Client: The target is a carboxymuconolactone decarboxylase-like domain-containing protein.

Target sequence: MSPRMPNPSLVVPDVLPPMRALVKAVNSVGVPLQTLVLIHLRVSQINGRTVHLPRKQKEFEAAGEEDHRLPLVETWREQTCFTDAERSVLALAEAATRIDDRVDPVSDEVWEEAARHWNQVQLAAVVLHIGLVNLWNRVNVATKQEPVDWRINPKTWTPMTSRLTAAQ

Starting binder: SEKERIEREAEEIAKKFGFNEEDKKELEKLIDEFGDVSLIDYFMKQGKNAADSLTPKQVLDFAQLQIDMQ

Consultant: Every structure and effect discussed here is a computed prediction rather than a measurement.

Client: What does M69V/Q70L do to the binder's affinity?

Consultant: It lowers predicted affinity, so the starting design remains the baseline. Binder M69 lies against target L132, V133 and W136; the shorter valine reaches only W136 among these. The pose shifts, and binder residue 70 trades target V148 for H52.

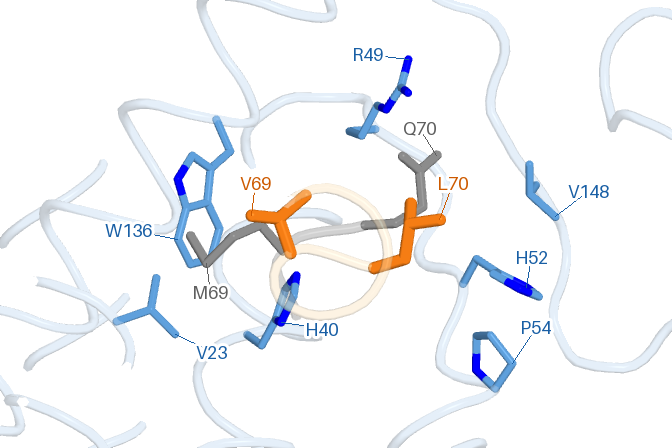
M69V/Q70L near target H40, H52, W136 and V148, with old side chains gray, new ones orange and target residues blue. Only one of the repeated predictions is pictured each time, with dashes for its possible hydrogen bonds; the text goes by what most predictions agree on, which may be fewer bonds.

Client: Would you expect Y42N/A51P/M69V to destabilise the complex?

Consultant: Yes, the predicted loss is large. The binder has no reliable placement, so the cause is unclear. The substitutions remove both Y42, which meets target V148 and I152, and the binder's M69 side chain.

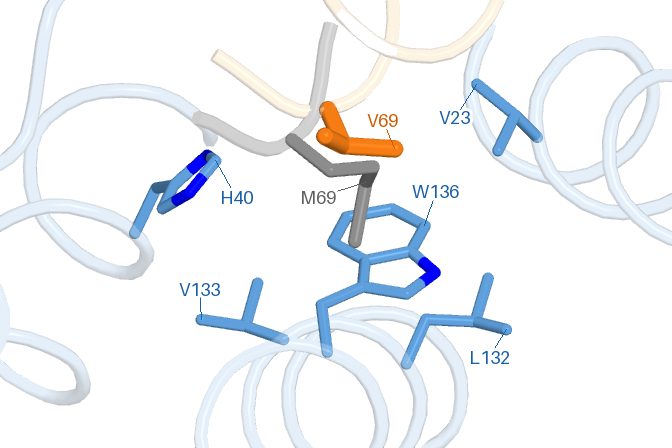
M69V with target L132, V133 and W136.

Client: My colleague thinks D32M/F43Y/Q66R binds more poorly than the baseline. Is that true?

Consultant: Yes, weaker binding is predicted. In the baseline, F43 rests on target V148, and binder Q66 grazes target N7, W136 and V148. Arginine's charge may suit that partly nonpolar patch poorly, but the new pose is too uncertain to tell.

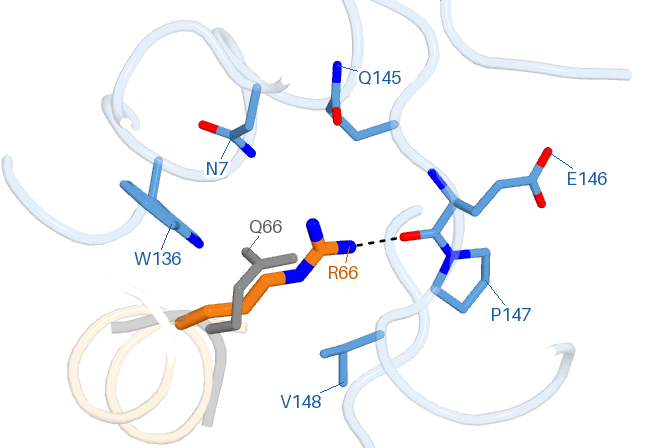
Q66R with target N7, W136 and V148.

Client: How does E11K/M69V affect affinity?

Consultant: Predicted affinity falls. Binder residue 11 makes no lasting contact either way. V69 keeps the backbone hydrogen bond to target H40 but loses target L132 and V133, suggesting that methionine's reach matters.

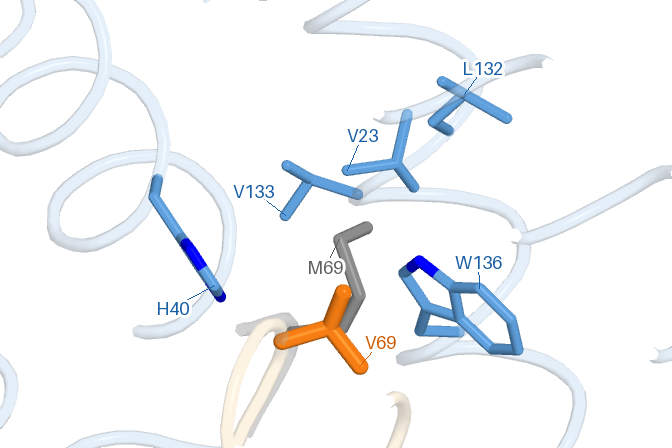
M69V with target H40, L132, V133 and W136.

Client: Would D32Y/Q70W destabilise the complex?

Consultant: Yes, that is the prediction. Binder Q70 sits against target V148, whereas tryptophan only brushes target H40 and L53. Binder Y32 just grazes target K58, so neither ring finds much packing.

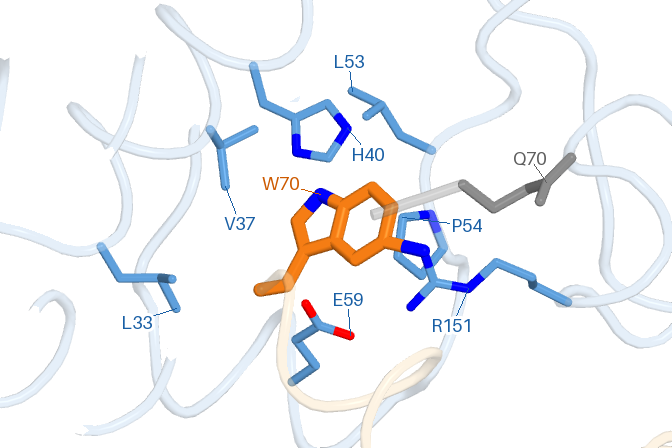
Q70W near target H40 and L53, with the old binder laid onto the new pose.

Client: Is my colleague right that G35T/F43Q/D68N weakens binding?

Consultant: Yes, as modelled. Binder T35 gains target K56, and binder N68 exchanges packing on target V23 for hydrogen bonds to H40 and R55. Binder Q43, however, scarcely reaches target V148. The added contacts may not repay the lost nonpolar packing.

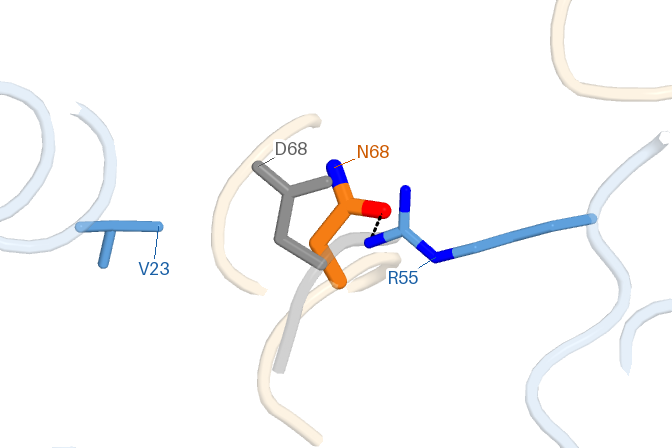
D68N with target V23 and R55.

Client: What happens to affinity with E26G/D36S/L39T?

Consultant: It is predicted to drop. Binder E26's salt bridge to target R20 goes, as do D36's hydrogen bond to target N153 and L39's packing against target W150 and W157. Any of these smaller replacements could be responsible.

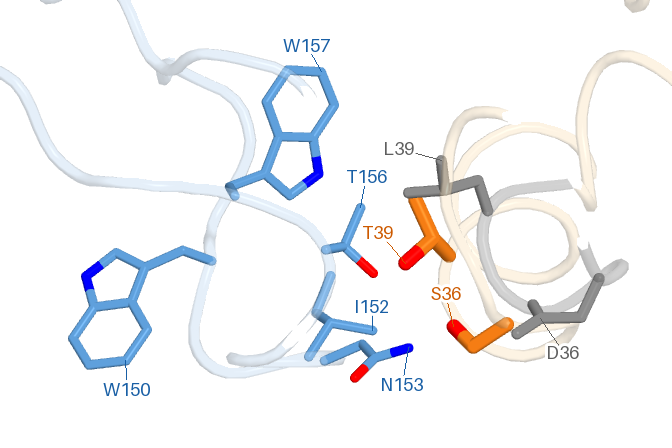
D36S/L39T with target W150, N153 and W157.

Client: Should I expect E2K/F62K/M69S to destabilise the complex?

Consultant: Yes, severely, according to the prediction, and no dependable pose emerges. Binder F62 normally nestles against target N7, L10 and L16. Putting a charge there and a small polar serine at 69 probably removes two hydrophobic anchors.

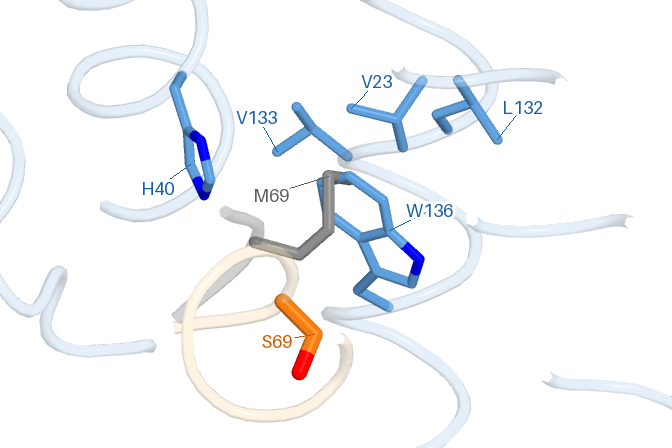
M69S with target L132, V133 and W136.

Client: My colleague suspects Q58D/Q66L binds less well. Do you agree?

Consultant: Yes, predicted binding is weaker. Binder residue 58 leaves target P13 for a salt bridge with R20, and binder L66 meets target L10 and L16. These pairings look sensible, but they belong to a different, apparently less favorable pose.

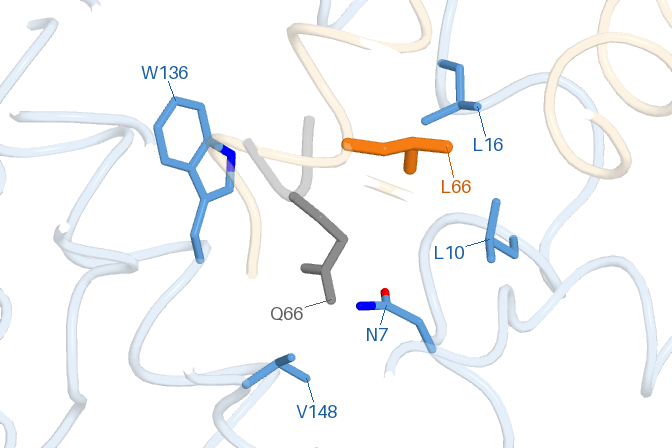
Q66L with target N7, L10 and L16.

Client: What does D32K/L39D do to affinity?

Consultant: It reduces computed affinity. Binder residue 32 has no stable contact before or after, while D39 retains target W150 but loses W157. A carboxylate is probably a poorer partner than leucine for those aromatic rings.

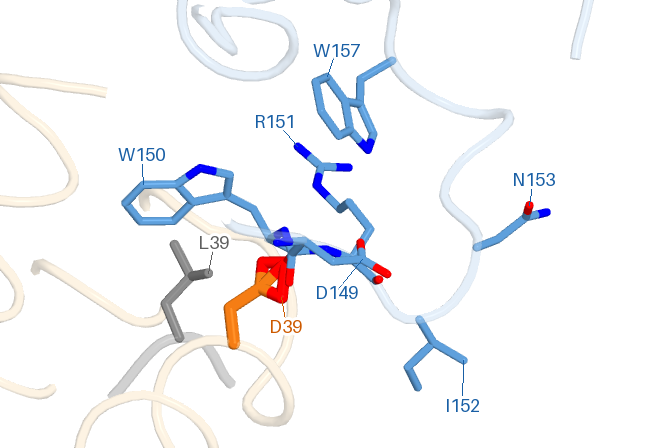
L39D with target W150 and W157.

Client: Would you expect a less stable complex with D32E/Q66F/Q70V?

Consultant: Yes, it is modelled as less stable. Binder F66 gains packing against target H52, W136 and V148, while residue 70 moves from target V148 to V37 and H40. Binder E32 merely skims target K58. These contacts don't explain the loss.

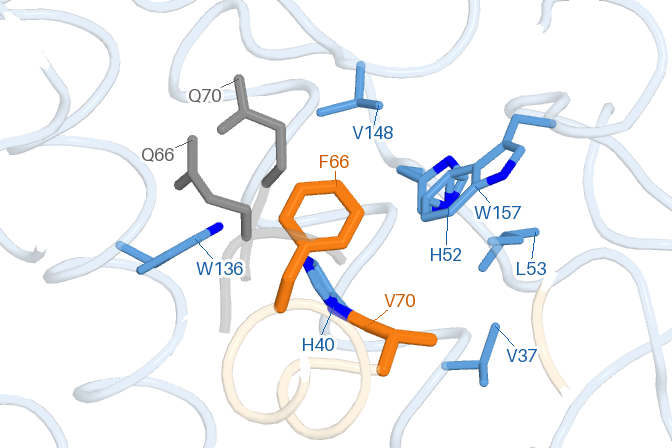
Q66F/Q70V near target V37, H40, W136 and V148, with the old binder laid onto the new pose.

Client: Does F34L/D68E bind more poorly, as my colleague believes?

Consultant: No, predicted binding is comparable, and the starting design stays the baseline. Binder residue 34 is peripheral either way. E68 loosens the contact with target V23, perhaps offset by a new hydrogen bond from binder Q64 to target R20.

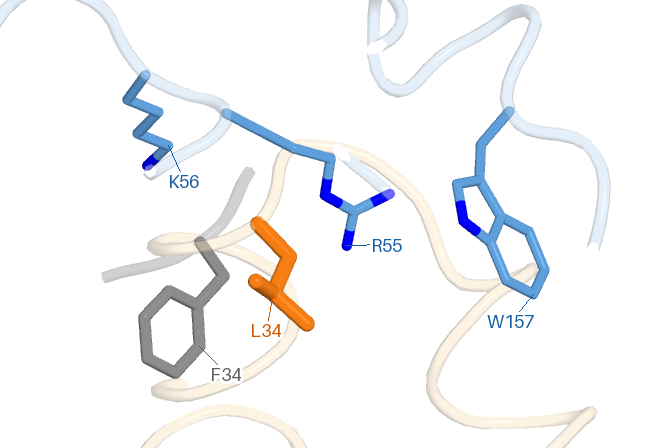
F34L with target R55, K56 and W157.

Client: How does L39M/A50F/F62N change affinity?

Consultant: Predicted affinity falls sharply. The binder cannot be placed reliably, so its new contacts are unknown. Asparagine at 62 probably cannot replace a ring against target L10 and L16, though the bulkier binder residue 50, also beside target L10, or the change at 39 could contribute.

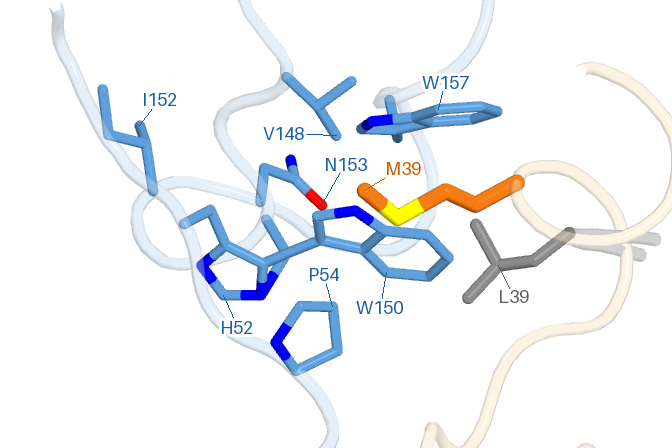
L39M with target V148, W150 and W157.

Client: Would you expect E11K/G47M/Q70L to destabilise the complex?

Consultant: No, it is predicted to be far more stable, and this design becomes the baseline. Binder residue 11, previously unengaged, now hydrogen-bonds to target S162 and lies against L164, which suits lysine's polar tip and long stem. Binder M47 supplies a hydrophobic side chain for target L10, while binder L70 leaves target V148 and makes only glancing contacts.

The pose shifts, engaging the binder's first helix: E2 forms a salt bridge with target K155, and binder K3 and I6 meet target W157. Binder L39 loses target W157, and binder M69 loses target L132. No single substitution earns the credit; E11K and Q70L each also appear in poorer designs alongside M69V.

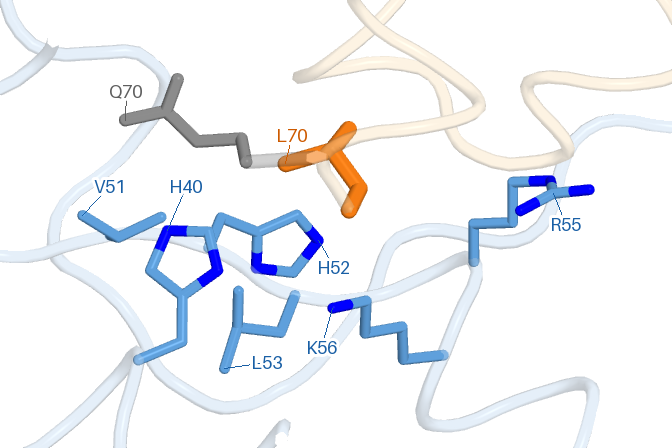
Q70L near target H40, H52 and L53, with the old binder laid onto the new pose.

Client: My colleague expects A10L/K24E/Y42F to bind more poorly than this baseline. Does it?

Consultant: No, predicted binding is similar, and the baseline stands. Binder F42 keeps target V148, so tyrosine's hydroxyl seems dispensable. Binder residue 10 moves from target L164 to M160, and binder residues 11, 24, 27 and 28 also lose contacts with L164. The contacts don't explain why this costs so little.

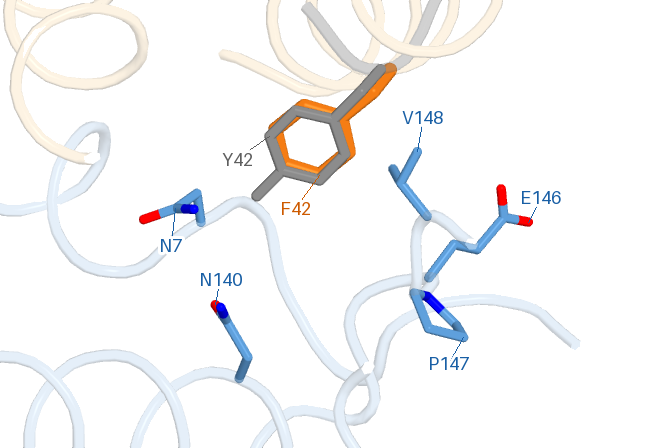
Y42F with target E146, P147 and V148.

Client: What does D36T/F62H/Q64M do to affinity?

Consultant: It lowers computed affinity greatly. Binder T36 loses target H52 and the hydrogen bond to K155's backbone. Binder H62 keeps target L10 and L16 but loses N7, while binder M64 still meets target R20. The pose shifts, and the first helix loses contacts with target K155 and L164. The changes at 36 and 62 seem the likelier causes.

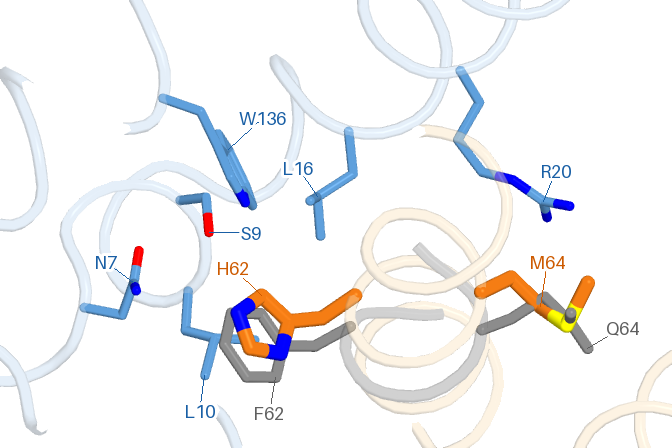
F62H/Q64M with target N7, L10, L16 and R20.

Client: Would F34M/Y42N destabilise the complex?

Consultant: No, it is predicted to be more stable, and both substitutions are kept. Binder N42 retains target V148 and adds a hydrogen bond to the backbone of target E146, a natural role for an amide. Binder M34 stays peripheral, while binder M69 gains target V23 and L132. The new bond plausibly helps, though neither substitution is isolated. The earlier loss with Y42N may reflect its companions, A51P/M69V, or the different baseline.

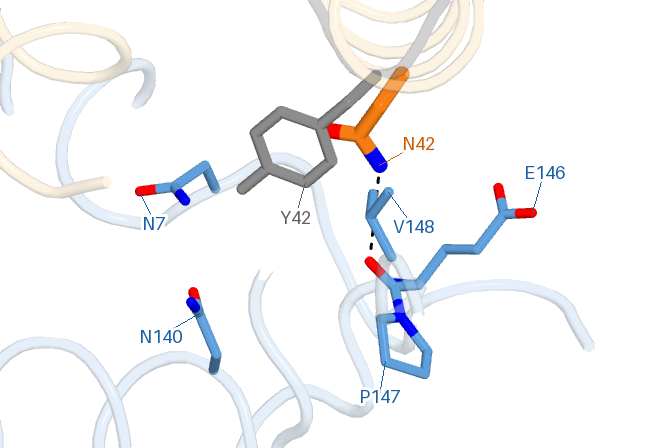
Y42N with target E146, P147 and V148.

Client: Which design is best overall?

Consultant: The one carrying E11K/F34M/Y42N/G47M/Q70L. It is predicted to bind far better than the start, with a confidently modelled interface.

Its sequence: SEKERIEREAKEIAKKFGFNEEDKKELEKLIDEMGDVSLIDNFMKQMKNAADSLTPKQVLDFAQLQIDML

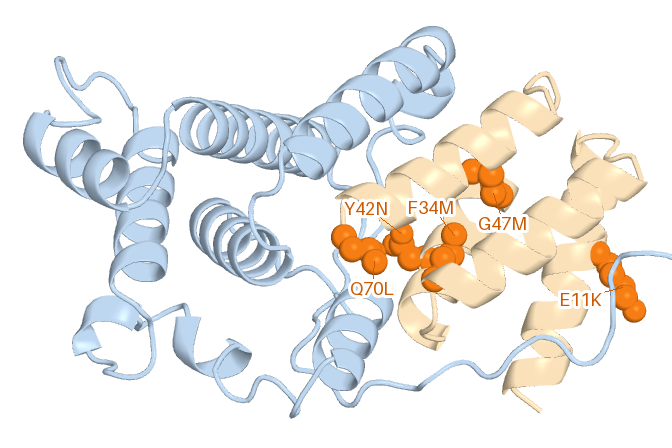
The whole final complex, with the target pale blue, the binder pale orange and the substituted side chains as orange spheres.

Client: What does this target want from a binder?

Consultant: The predictions favor hydrophobic anchors on the binder's fourth helix: phenylalanine at 62 against target L10 and L16, leucine at 65 against target M19 and W136, and a long methionine at 69 reaching target L132 and V133. Nearby, acidic binder D61 pairs with target R20.

On the third helix, they favor nonpolar side chains at 39 and 47 and, in the final context, an amide at 42, with aspartate at 36 in the preceding loop. The binder's first two helices, including K11, hold the target loop from K155 to A166 through packing and hydrogen bonds.

Designs that shorten 69, make 39, 43 or 62 polar, or replace D36 all fare worse in the predictions, although each carries other substitutions too. Extra contacts alone are no guarantee of a gain, as the hydrophobic replacements at 66 suggest.